Researcher: The target is a SEL1-like repeat protein from Desulfobacteraceae, possibly just one domain of it: MKKSLSKWERNENGMLFYLEKGDCKTGLKYLQKAARDGFELAFGELGSALYLEKADIDEAEKWFKKAEEAGCLYAPHAYDYGMLLIEERGDTERGNRYLDKAAEDGY

The starting design is a 70-residue minibinder: SEKELKIFRKLFEGIHEAVKNNEKELVKELYKALEKVAKEIKEKYPKEPHPYLERVESMARDMVKKFLAQ

The predicted pose of the binder on its target:
């Protein structure tokens, strides 16, 4: 119980530092810890943060794939993964499929 | 505020747990509460962008939509 709340708080801190405070380094540190500890909801967030910061495109794709395998690749992550495939990999066929998934889910 | 964001996070946690427990009516109830809290925060701070709230709302909407479509 208490440890699951700690994972939720760490993920929340990562998102808040990244999205609200503009502190991308601190945000990534929190998200990386949550994801590496196995918190499934952090997988897509870490992938998105790595991609959007262009910090490590290969690593971003690995985390998007882990999120998909866990059933936790939600619309915002599918959008970012689709854009990664188009912009960084030149794979418009796969990229558009993920963008379609994001749009289908209301993103 | 920190208190309002904590309530918002707890609602998202609750939705995630209710989906895992297959508690359909609780999922619907918690999602409505999450939307209400997000709206209240946006109304209290209308001149600020709310990227964290928007992103969590998007994830929650997708999670609930997929769950209810089963």
């Amino acid at each position: 119980m208490k440890k699951s709340l700690s994972k939720w708080e760490r993920n929340e801190n990562g998102m808040l530092f990244y999205l609200e405070k503009g502190d991308c380094k601190t945000g990534l540190k929190y998200l990386q810890k949550a994801a590496r500890d196995g918190f499934e909801l952090a997988f897509g967030e870490l992938g998105s943060a790595l991609y959007l910061e262009k910090a490590d495109i290969d690593e971003a794709e690995k985390w998007f794939k882990k999120a998909e395998e866990a059933g936790c690749l939600y619309a915002p992550h599918a959008y970012d993964y689709g854009m990664l495939l188009i912009e960084e990999r030149g794979d418009t066929e796969r990229g558009n499929r993920y963008l379609d998934k994001a749009a289908e889910d209301g993103y | 505020s920190e208190k309002e964001l904590k309530i918002f996070r707890k609602l998202f946690e609750g939705i995630h747990e209710a989906v895992k427990n297959n508690e359909k009516e609780l999922v619907k109830e918690l999602y409505k509460a999450l939307e209400k809290v997000a709206k209240e925060i946006k109304e209290k701070y209308p001149k600020e962008p709310h990227p964290y709230l928007e992103r969590v709302e998007s994830m929650a909407r997708d999670m609930v939509k997929k769950f209810l479509a089963q």

Where do they meet?

Modeller: The binder's first helix lies against target Trp8, Glu12 and Leu41. Its third runs from target Met15, Leu16, Leu19 and Glu20, past Glu45, to Tyr74, Pro76, Asp105 and Tyr107. The site mixes hydrophobic patches with acidic side chains. All structures and binding changes here are predictions, not measurements.

Researcher: What does L5I/P51F/S58A do?

Modeller: Predicted binding is about the same, so the baseline stays. In the first helix, Ile5 only grazes the target, as leucine does. In the third, Phe51 keeps proline's contact with target Leu19, and Ala58 sits against target Pro76 and Tyr107 just like serine.

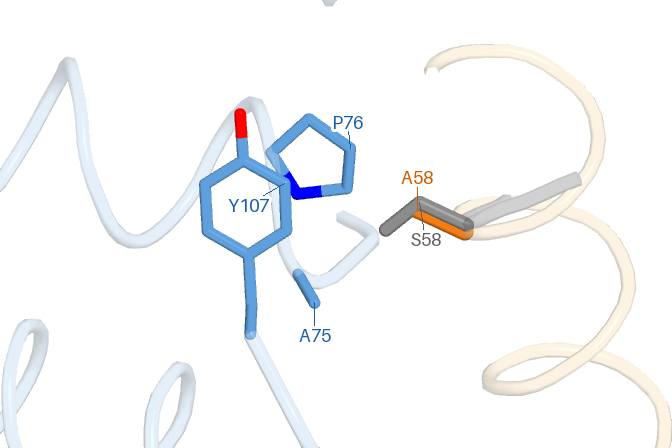
S58A beside target Ala75, Pro76 and Tyr107, with the old side chain gray, the new one orange and target residues blue. In every panel, a dashed line is a polar contact in that particular model; the description keeps to bonds found in a majority of the models.

Researcher: And F12W?

Modeller: Predicted binding is stronger, and this mutant becomes the baseline. Binder Phe12 rests against target Trp8. Tryptophan keeps that contact, reaches target Leu41 and hydrogen-bonds to target Glu12. Its larger ring and NH donor probably suit this partly greasy, partly acidic spot.

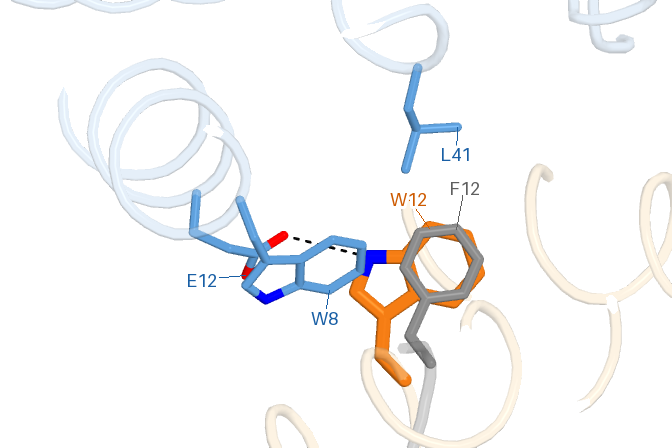
F12W with target Trp8, Glu12 and Leu41.

Researcher: What about E13D/P51N/Y52W?

Modeller: It is a far poorer predicted binder, with no reliable placement on the target. In the baseline, binder Glu13 touches target Trp8, Pro51 touches target Leu19, and Tyr52 nestles against target Met15 and Leu16. Tryptophan might crowd that patch, but no mutation can be singled out.

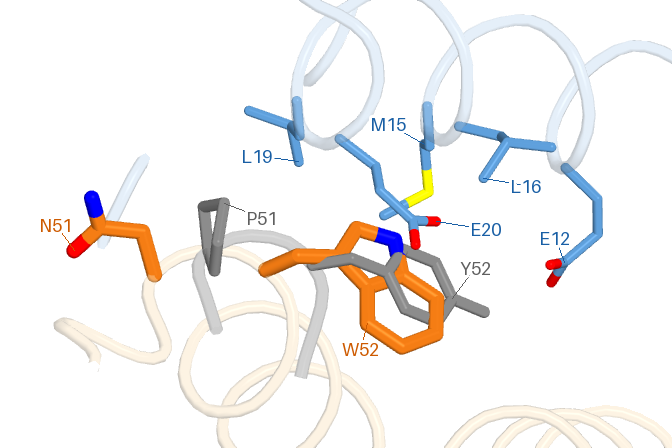
Y52W and P51N near target Met15, Leu16, Leu19 and Glu20.

Researcher: How does Y52F/D62W fare?

Modeller: Predicted binding is much weaker. Phe52 keeps tyrosine's packing but lacks the hydroxyl that bonds to target Glu12. Further along the third helix, Trp62 gives up aspartate's contact with target Tyr74 and its hydrogen bond to the target's Ala75 backbone. Either loss could matter.

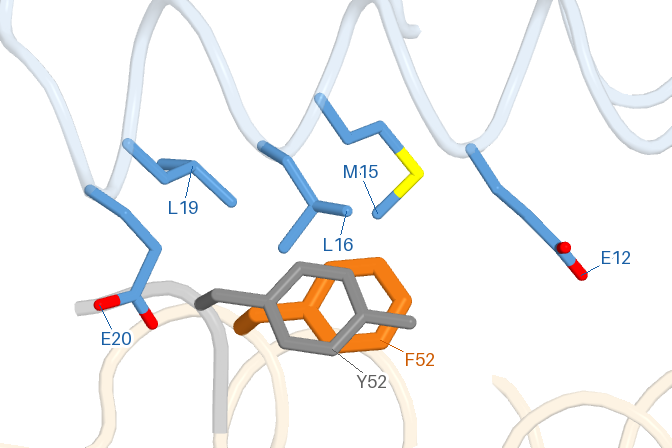
Y52F with target Glu12, Met15 and Leu16.

Researcher: And S58Q alone?

Modeller: That makes a poorer predicted binder. Serine touches target Pro76 and Tyr107, whereas glutamine keeps only Tyr107. Binder Arg55 also loses its hydrogen bond to target Ser48, so the longer side chain may unsettle its present neighbours.

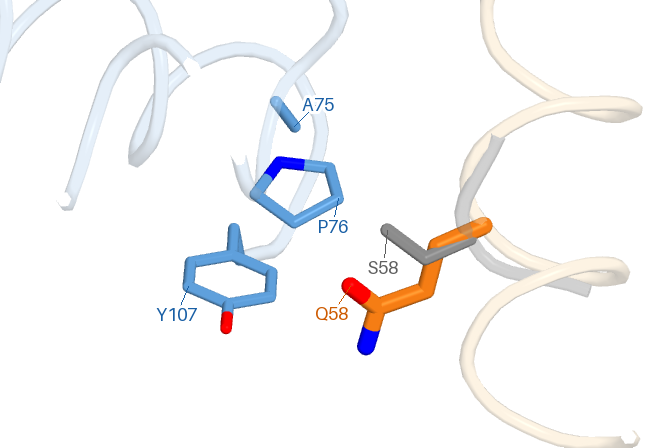
S58Q beside target Ala75, Pro76 and Tyr107.

Researcher: What happens with R61K/M63D/K66L?

Modeller: Predicted binding is far weaker, and no dependable complex emerges. Binder Arg61 and Lys66 only skim the target in the baseline, but Met63 lies against target Tyr74. Putting a negative charge beside that ring is a plausible cause, though unseparated from the other mutations.

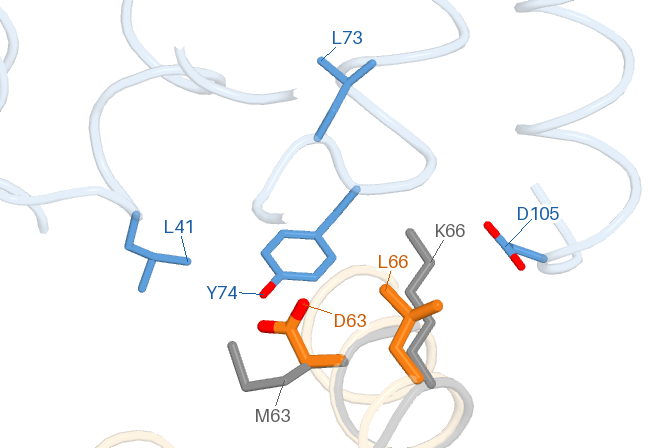
M63D and K66L laid onto the earlier design's pose, near target Leu41, Tyr74 and Asp105.

Researcher: How about E13K/H16Y/Y52F?

Modeller: This mutant is a better predicted binder and takes over as the baseline. Lys13 still touches target Trp8, now bringing positive charge to an acidic surface. Tyr16 adds target Leu41 to histidine's contacts with Trp8 and Phe39. Phe52 trades target Glu12 for Leu19. Credit can't be divided, but the Tyr52 hydroxyl appears dispensable, casting suspicion on D62W in the earlier pair.

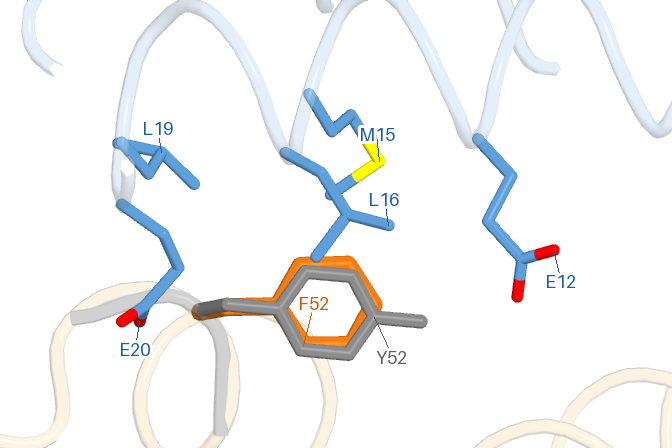
Y52F among target Met15, Leu16, Leu19 and Glu20.

Researcher: What does F52H/R55Y/D62Y give?

Modeller: Much weaker predicted binding. His52 bonds to target Glu12 but leaves Leu19. Tyr55 hydrogen-bonds to target Glu45, yet cannot replace arginine's salt bridges to Glu45 and Asp80. Tyr62 gains packing but loses the bond to the target's Ala75 backbone. The new contacts apparently don't repay the lost ones.

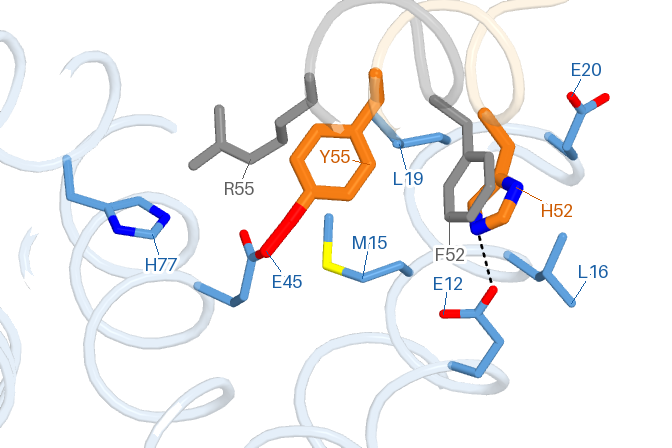
R55Y and F52H with target Glu12, Met15, Leu19 and Glu45.

Researcher: And S58Q/M59N?

Modeller: Predicted binding is stronger, so both mutations join the baseline. Asn59 sheds much of methionine's packing, but stays against target Tyr74 and hydrogen-bonds to target Glu45. Gln58 keeps serine's contacts, adds target Ala75 and bonds to the target's Asp105 backbone. The smaller neighbour may let glutamine settle in.

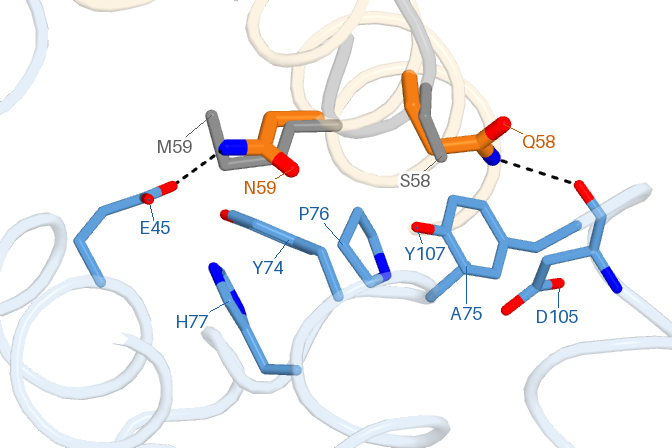
M59N and S58Q with target Glu45, Tyr74, Pro76 and Asp105.

Researcher: What if N59M restores the methionine?

Modeller: The mutant is a poorer predicted binder. Met59 touches target Tyr74 and His77 but cannot make asparagine's bond to Glu45. Binder Gln58 also loses target Ala75 and its backbone bond to Asp105. That isolates a benefit from Asn59 and suggests that Gln58 depends on it.

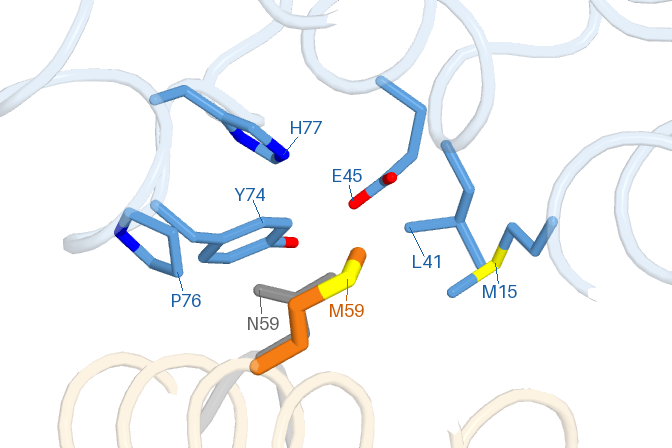
N59M near target Glu45, Tyr74 and His77.

Researcher: And W12L?

Modeller: Predicted binding becomes far weaker. Leucine still touches target Trp8 but no longer reaches Leu41. As with the earlier comparison to phenylalanine, this suggests the position needs a broad ring that spans both.

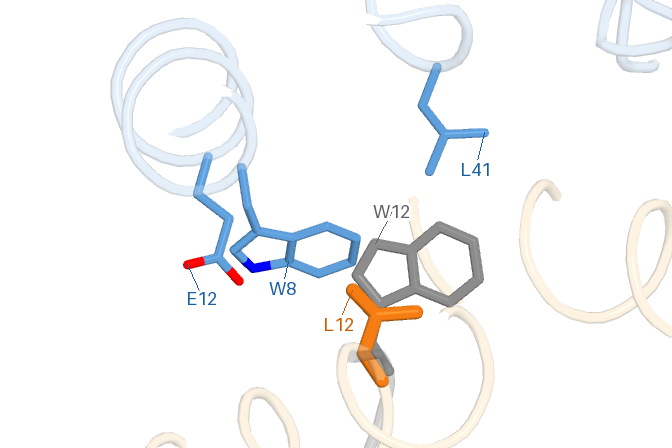
W12L with target Trp8, Glu12 and Leu41.

Researcher: What comes of W12G/F52I/D62R?

Modeller: A far poorer predicted binder, whose position on the target is uncertain. Glycine removes the ring against target Trp8 and Leu41, and isoleucine replaces the one against Met15 and Leu16. Arg62 could complement target Asp105, but displaces the aspartate bonded to the target's Ala75 backbone. Losing binder Trp12 might be enough by itself.

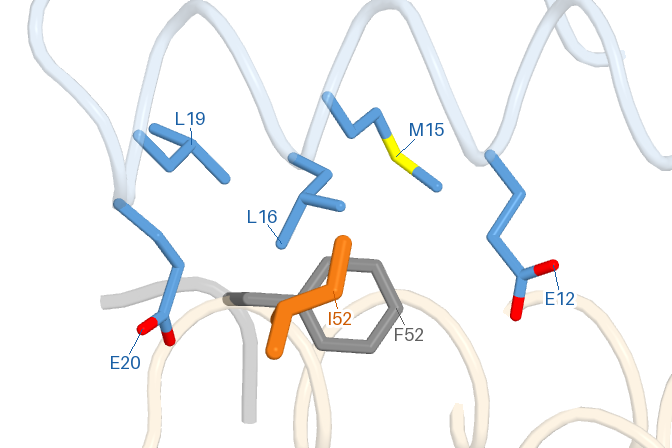
F52I near target Met15, Leu16 and Glu20.

Researcher: How does K13E/P51K/F52L compare?

Modeller: Predicted binding is much weaker, without a trustworthy bound structure. Glu13 returns negative charge beside target Trp8, Lys51 puts a charge where proline meets target Leu19, and Leu52 offers target Met15 and Leu16 no flat ring. Their separate effects are unknown.

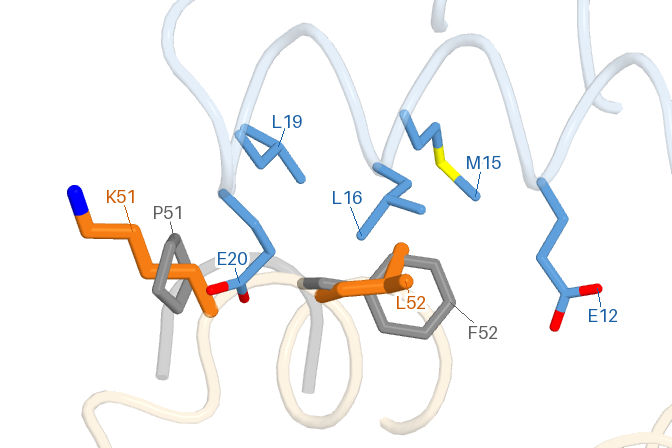
F52L and P51K near target Met15, Leu16, Leu19 and Glu20.

Researcher: And P51Y/R55V/K65E?

Modeller: This is a much poorer predicted binder, again with no settled placement. Tyr51 adds bulk by target Leu19. Valine cannot form Arg55's salt bridge to target Glu45, and Glu65 puts a like charge where lysine pairs with target Asp105. Since an aromatic at 51 is tolerated in an earlier mutant, the charge changes are likelier causes.

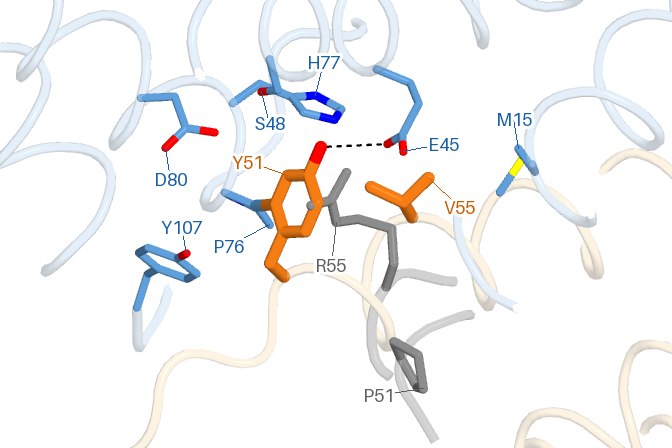
R55V and P51Y with target Met15, Glu45 and Pro76.

Researcher: What about R9Y/K13L/R61F?

Modeller: Predicted binding is far weaker. Tyr9 gains hydrogen bonds around target Trp8, Asn11 and Glu12, but loses arginine's salt bridge to Glu12. Leu13 still touches target Trp8, while Phe61 drops arginine's bond to the target's Asp105 backbone. Binder Trp12 and Tyr16 both lose target Trp8, so disturbed packing may compound the removal of positive charge.

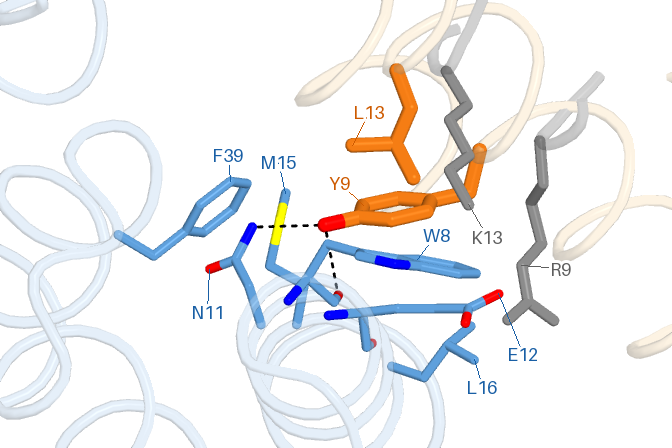
R9Y and K13L near target Trp8, Asn11 and Glu12.

Researcher: And R9I/Y16W/F52Y?

Modeller: It is a poorer predicted binder. Ile9 hardly reaches the target and forfeits the salt bridge to target Glu12. Trp16 packs like tyrosine but lacks its bond to target Glu40, which binder Lys20 also releases. Tyr52 regains a bond to target Glu12, seemingly too little to compensate.

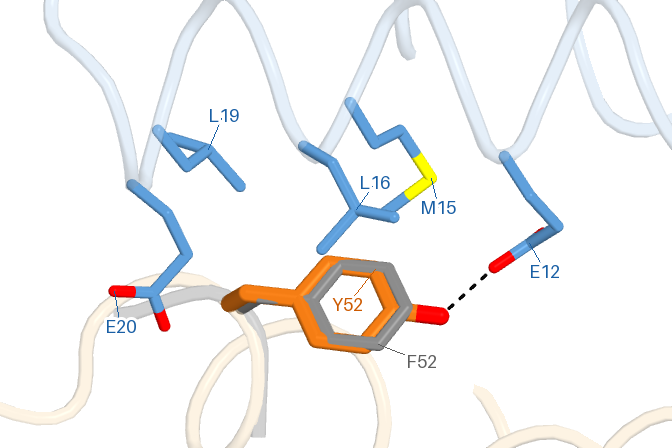
F52Y with target Glu12, Met15 and Leu16.

Researcher: Which design is best overall?

Modeller: The one carrying F12W/E13K/H16Y/Y52F/S58Q/M59N. Its predicted binding is far stronger than the starting design's, and its interface is modelled with confidence.

Its sequence is: SEKELKIFRKLWKGIYEAVKNNEKELVKELYKALEKVAKEIKEKYPKEPHPFLERVEQNARDMVKKFLAQ

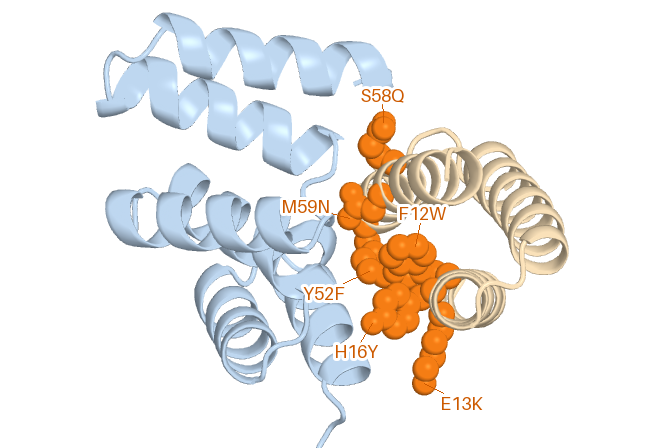
The final complex, target pale blue and binder pale orange, with side chains that differ from the start as orange spheres.

Researcher: So what does this target want from a binder?

Modeller: The predictions favor aromatic rings on its hydrophobic patches: binder Trp12 and Tyr16 over target Trp8 and Leu41, and Phe52 on target Met15 and Leu16, with Met63 against target Tyr74. Around these, they favor positive partners for the target's acids: Arg9 for Glu12, Lys20 for Glu40, Arg55 for Glu45 and Lys65 for Asp105. In the third helix, they favor Asn59 bonding to target Glu45, together with Gln58 and Asp62 bonding to the target's backbone.

The clearest things to avoid are shrinking binder Trp12 and pairing Gln58 with Met59. Mutants that remove those salt bridges, put large side chains at 62, add charge at 63, or replace position 52 with anything but phenylalanine or tyrosine are also poorer predicted binders, though each carries other mutations that may share the blame.